The target is an archaeal polymerase beta nucleotidyltransferase domain-containing protein: MAEPEYIIDEAVKGIMALPGSEGVEFIYLYGSVSSGKSHAGSDIDLCIYYSGTDQEAYKFLLSAMSTVDINILDIKLFRQLPLYIRIDVLKGRLLYARYGPKVYEIAYDTLKEYDEFEPRFFDYIGKEAIR

The starting binder is a nanobody (VHH): QVQLQESGGGSVQAGGSLRLSCVASGSNIEYLIMDWYRQAPGKQRELVAGILPSGTTKYGDFVKGRFTISRDNAKNTVYLQMDSLKPEDTAVYYCAALDLGIFGGLSRYWGHGTQVTVSS

The predicted pose of the binder on its target:
Amino acid sequence: MAEPEYIIDEAVKGIMALPGSEGVEFIYLYGSVSSGKSHAGSDIDLCIYYSGTDQEAYKFLLSAMSTVDINILDIKLFRQLPLYIRIDVLKGRLLYARYGPKVYEIAYDTLKEYDEFEPRFFDYIGKEAIR
Amino acid sequence: QVQLQESGGGSVQAGGSLRLSCVASGSNIEYLIMDWYRQAPGKQRELVAGILPSGTTKYGDFVKGRFTISRDNAKNTVYLQMDSLKPEDTAVYYCAALDLGIFGGLSRYWGHGTQVTVSS
């Protein structure tokens, strides 16, 4: 089986080589592979924050999915995920950022929204607040 | 691990001012998102203010120019200047730090809180 880091690196390169890749603000690795808890049958989960309209983002997602082995990699759009899952993405590993300060702004806005809806966030996710 | 210690809370008359301080250790605050939150008895915790590594500041809707977040990176300290205080501002105020982690992991750290009491 190919090394997960090699597969991840090749996927990011392929995504960033696509027409329209200038719309990618970030790419995150999340889920079990990001936490080091992967096991047989685990997917590599990537999340793309894509600027522009929902239609432009969806077209880019389809292109990105065509560049990867969908039996190994799953790709999601950050802006279309439920809030709870967007928090899980941000707990992962940042693989690419077009502009670092933008990533902080996206993360901050997401956490502000989450804290307003889940005031017991610490109790929900363990002894520390967000890790 | 980041540790946070708040100070500067106390009692003040409505219309008065207080300045809260939060001293951090274990990491440089210039690479962190630093926040102030507050929680009044029986109420949900709410964001008061945040300052991003870029220096960009964010405020909760209720603040509207009355509070100012700032930082001194050399002292590893973040501040909340609170002016025109109202009885509704009575709460425990918490400092929080958010680390995005370059190689993985979003980590948030909390201080122990400092009481602010505003009497009419």

Residues are numbered sequentially along each chain, not by an antibody scheme. The site is largely helical, with target Y104, Y108 and L111 offering nonpolar surface beside the acidic E105, D109 and D115. All three binder CDR loops and part of the framework meet it. The structures and binding effects that follow, however believable, are computed rather than measured. Each trial edits the baseline, the best design up to that point.

## Trial 1: L52F and K58R

In CDR2, L52 packs against target E105 and Y108, while K58 rests on Y108 and forms a salt bridge with D109. Should the binder carry L52F and K58R, its predicted affinity will fall. The variant cannot be placed reliably. Both replacements are bulkier and may crowd target Y108, but their effects cannot be separated.

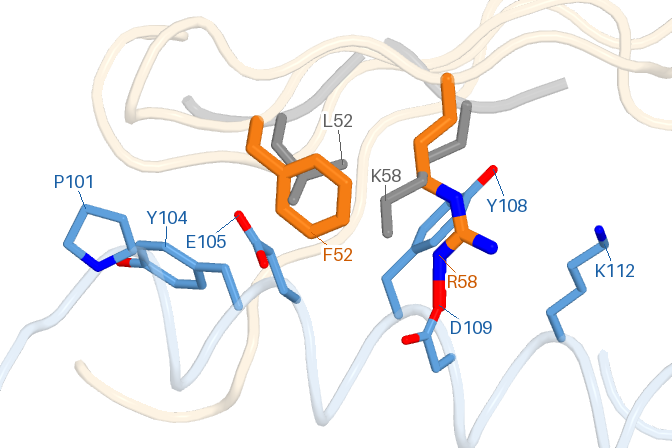
L52F and K58R near target E105, Y108 and D109, with old side chains gray, new ones orange and target residues blue. Here and below, any dashes link polar atoms that lie close in one sampled model; the text follows the consensus of the predictions, so the two can differ.

## Trial 2: P53D

P53, in CDR2, lies against target Y104. Under P53D, the computed affinity moves downward. No dependable pose emerges, so contacts cannot explain the loss. Trading a rigid ring for a charge may unsettle the loop in this particular design.

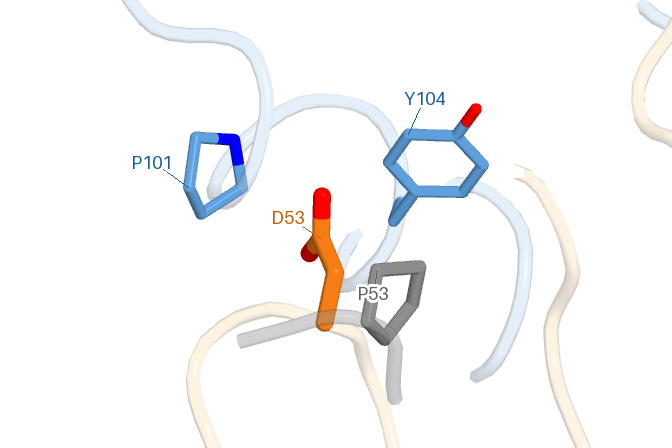
P53D beside target P101 and Y104.

## Trial 3: F103Y and L106R

In CDR3, F103 only grazes target R93, whereas L106 packs against K91, L111 and I130. The predicted consequence of F103Y with L106R is weakened binding. The variant's position is uncertain. Arginine plausibly suits the leucine's largely nonpolar surroundings poorly, though the added hydroxyl at 103 could contribute.

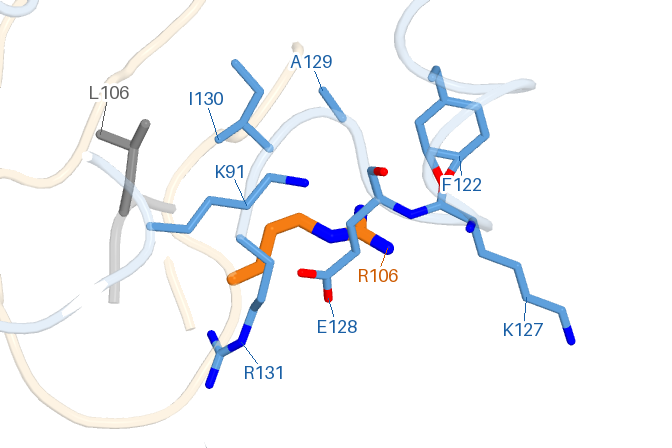
L106R, laid onto the earlier design's pose, near target K91 and I130.

## Trial 4: G50W

G50, in CDR2, makes marginal contact with target Y108. Swapped into the baseline, G50W is expected to impair binding. The model finds no convincing arrangement, perhaps because there is too little room for an indole ring.

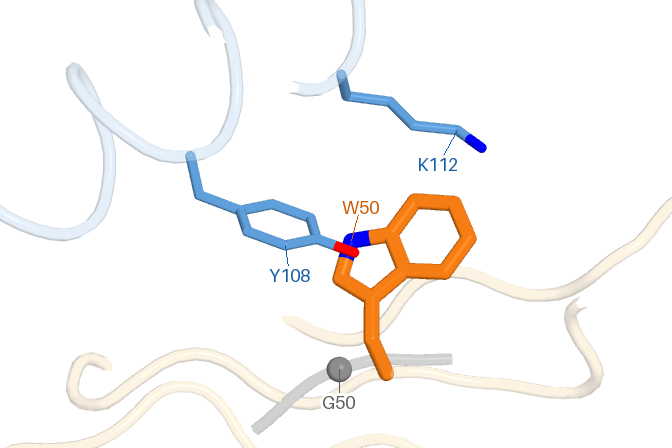
G50W beside target Y108 and K112.

## Trial 5: L100N and L106S

Both leucines belong to CDR3: L100 contacts target Y104 and A107, and L106 contacts K91, L111 and I130. In the prediction, the L100N and L106S variant binds far less strongly than the baseline. Its pose is unresolved. Two polar replacements probably remove much of the loop's hydrophobic packing.

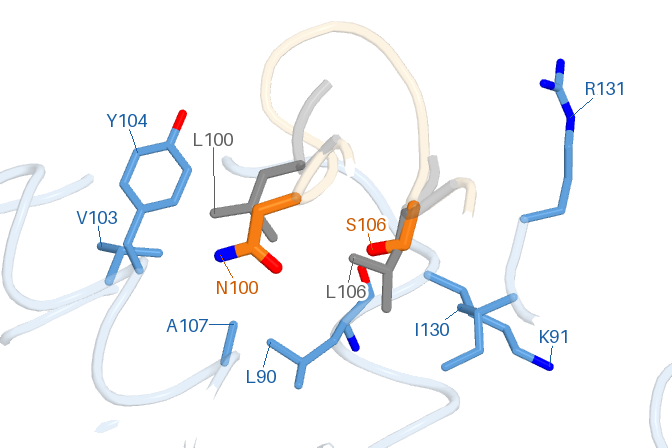
L106S and L100N, laid onto the earlier design's pose, near target K91, Y104, A107 and I130.

## Trial 6: T56S and I102F

T56, in CDR2, has no steady target contact, and I102, in CDR3, just brushes target R93 and L94. Should the binder carry T56S and I102F, its predicted affinity will rise greatly. S56 hydrogen-bonds to target E105. F102 packs against target L94, V103 and Y104 and makes a backbone hydrogen bond with L94. Either edit could account for the gain, which comes despite binder K58 losing its salt bridge to D109. Both are carried forward.

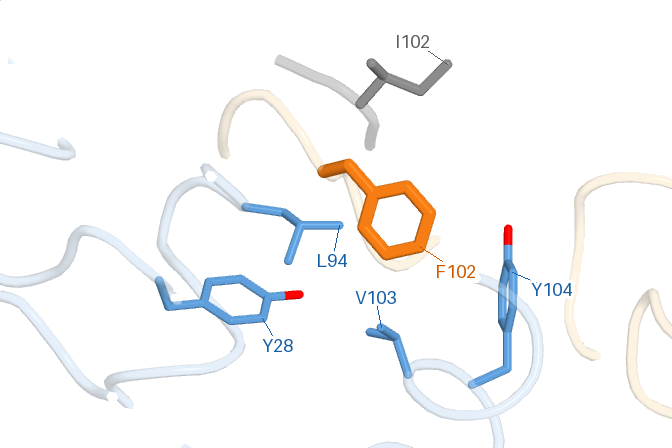
I102F among target Y28, L94, V103 and Y104.

## Trial 7: L98I and F102P

In CDR3, L98 packs against target L111, while F102 holds its new contacts with L94, V103 and Y104. Under L98I and F102P, the modelled affinity moves upward. I98 still meets target L111, but P102 only skims R93 and L94. The contacts do not explain the improvement; proline and a β-branched residue may stiffen the loop in a useful shape. Both edits join the baseline.

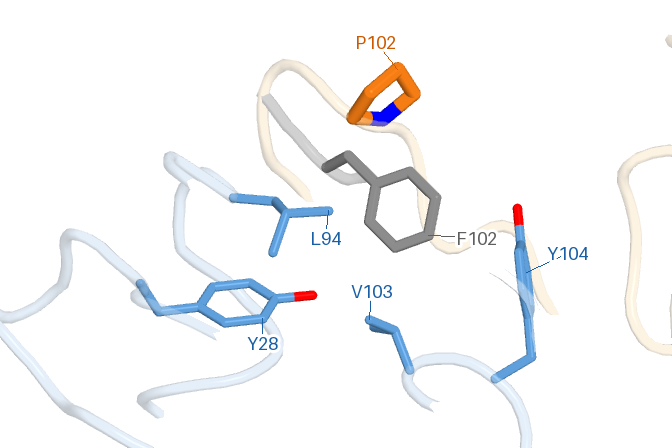
F102P near target Y28, L94, V103 and Y104.

## Trial 8: S54I and I98L

S54, in CDR2, sits against target P101, and I98 against L111. The computed consequence of S54I with I98L is greatly weakened binding. No trustworthy pose is obtained. Isoleucine may be too large at 54, or the return to leucine may undo part of the preceding gain.

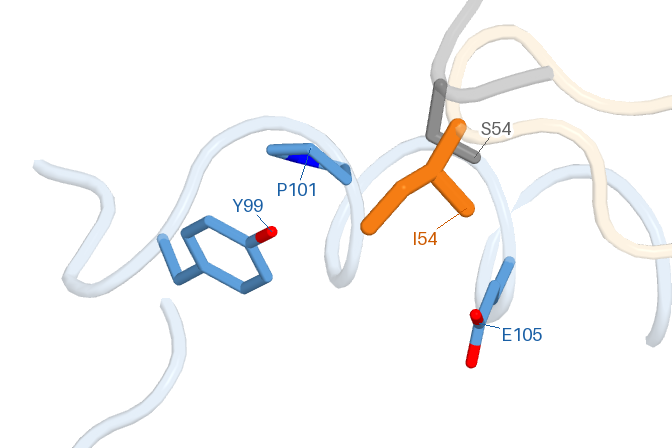
S54I near target Y99, P101 and E105.

## Trial 9: D35N

D35, in CDR1, hydrogen-bonds to target Y108. Swapped into the baseline, D35N is predicted to boost binding. N35 makes only faint contact with that tyrosine, while binder L47 gains packing against it. Removing a charge that is costly to bury may be worth more than the hydrogen bond. The edit is kept.

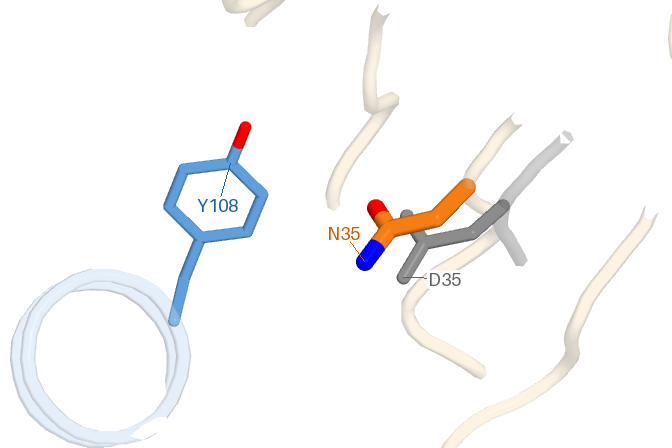
D35N beside target Y108.

## Trial 10: G50T and S56R

G50 lies at the edge of target Y108, and S56 hydrogen-bonds to E105. It seems from the model that the G50T and S56R variant binds less strongly than the baseline. T50 packs on target Y108, and R56 packs against E105 and forms a salt bridge with it. However, binder I33 loses its packing on Y108, and L52 its packing on Y104. The larger side chains may gain their contacts by displacing more valuable ones.

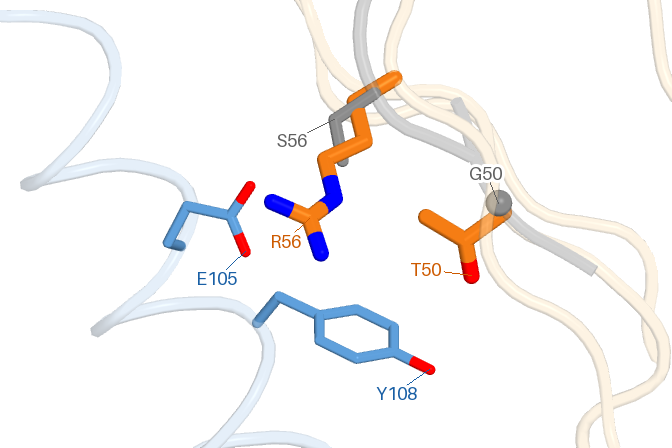
S56R and G50T beside target E105 and Y108.

## Trial 11: L100F and R108Y

L100 packs against target V103, Y104 and A107. Binder R108, also in CDR3, forms a salt bridge with target D115 and lies on F122 and I130. Should the binder carry L100F and R108Y, its predicted affinity will fall sharply. F100 keeps the leucine's partners, reaches target L90 and adds a backbone hydrogen bond to Y104. The new tyrosine scarcely reaches target L111 and I130, and binder Y37 loses its hydrogen bond to D115. Losing both polar links to D115 is the likeliest cause, although the edits are not separated.

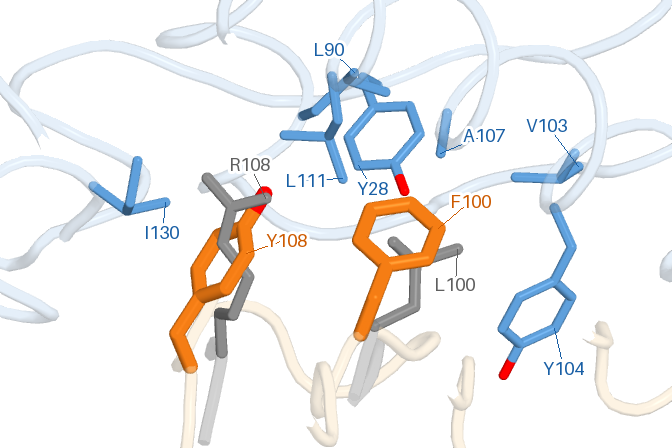
L100F and R108Y among target L90, V103, Y104, A107, L111 and I130.

## Trial 12: I33T and N35G

In CDR1, I33 packs against target Y104 and Y108, while N35 lightly touches Y108. Under I33T and N35G, the computed affinity moves far downward. The binder cannot be positioned with confidence. Shrinking both side chains may leave the target tyrosines poorly covered, and glycine may also loosen the binder's fold.

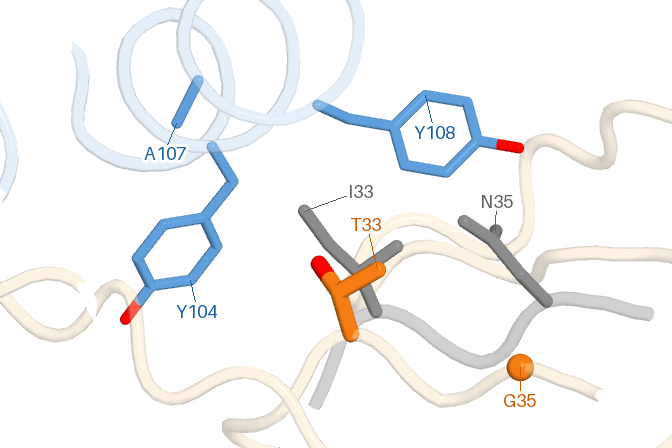
I33T and N35G near target Y104, A107 and Y108.

## Trial 13: S54D and G105L

S54 packs against target P101, and G105, in CDR3, makes backbone hydrogen bonds with K91 and G92. The expected consequence of S54D with G105L is much weaker binding. Both new residues retain only slight contact with those partners. Binder N35 and F103 gain packing on target Y108 and R93 respectively, but S56 loses its hydrogen bond to E105. Glycine probably permits a close backbone approach that leucine prevents, and an aspartate near target E105 may add repulsion.

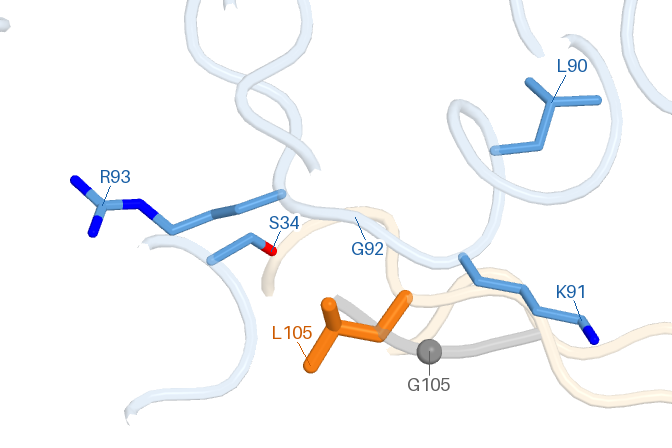
G105L near target L90, K91, G92 and R93.

## Trial 14: P53D

P53 still rests on target Y104, now in a changed baseline. Swapped into this design, P53D does not appreciably alter predicted binding. D53 keeps the packing on Y104, binder Y31 gains a backbone hydrogen bond to it, and binder R108 reaches target I125. Read alongside trial 2, this suggests that the cost of aspartate here depends on the rest of the interface. The baseline retains proline.

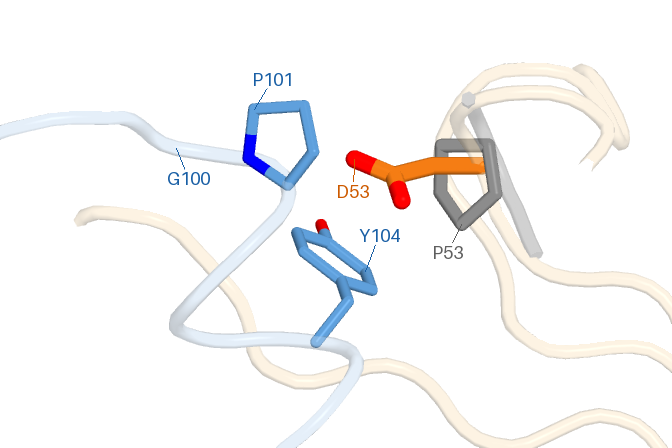
P53D near target G100, P101 and Y104.

## Trial 15: L52F and L106R

L52 packs against target Y104, E105 and Y108. L106 contacts target L90, K91, L111 and I130 and makes a backbone hydrogen bond with I130. The L52F and L106R variant appears, by computation, to bind far less strongly than the baseline. No reliable pose is found. Crowding at 52 and a buried charge at 106 are both plausible causes, but neither edit is ever tested alone.

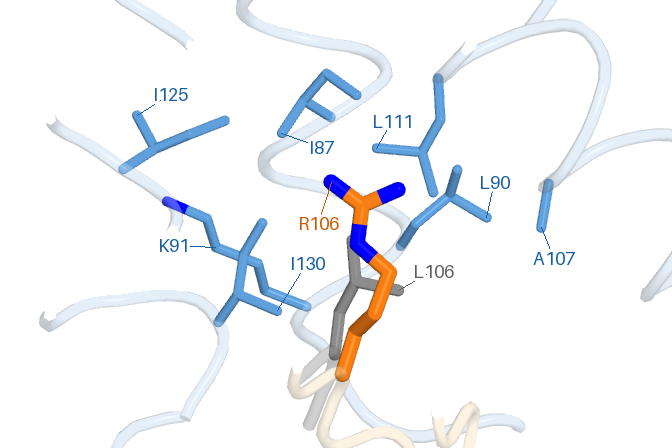
L106R, laid onto the earlier design's pose, near target L90, K91, L111 and I130.

## The resulting design

The best design overall comes from trial 9 and carries D35N, T56S, L98I and I102P. It has a confidently modelled interface and is predicted to bind far more strongly than the starting nanobody.

Its sequence is: QVQLQESGGGSVQAGGSLRLSCVASGSNIEYLIMNWYRQAPGKQRELVAGILPSGSTKYGDFVKGRFTISRDNAKNTVYLQMDSLKPEDTAVYYCAAIDLGPFGGLSRYWGHGTQVTVSS

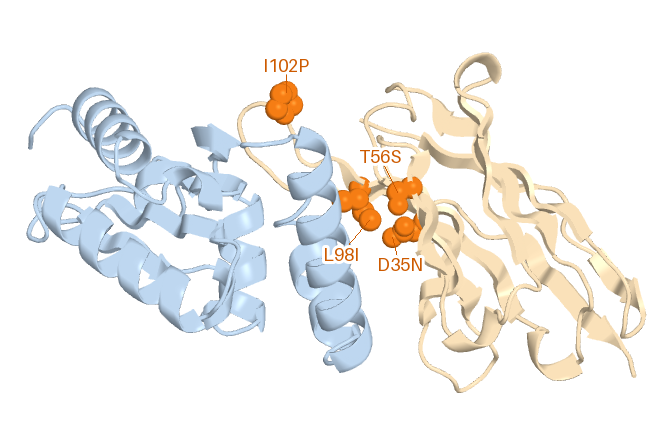
The final complex, with the target pale blue, the binder pale orange and side chains that differ from the start as orange spheres.

The predictions favor an aliphatic core: binder I33 and L52 against target Y104 and Y108, L100 against V103, Y104 and A107, I98 against L111, and L106 among L90, K91, L111 and I130. Framework L47, Q44 and W110 extend the packing. Around this core they favor polar anchors, with binder R108 and Y37 on target D115, S56 and K58 on E105, and G105 pairing its backbone with K91 and G92.

They also favor neutral asparagine over aspartate at binder position 35, small residues at 50 and 54, and proline at 102 alongside isoleucine at 98. They disfavor added bulk in CDR2, polar replacements in the core, and loss of G105 or R108, even when new contacts appear elsewhere. Only the edits D35N, G50W and P53D are tested singly, so the remaining preferences rest on paired edits and modelled contacts.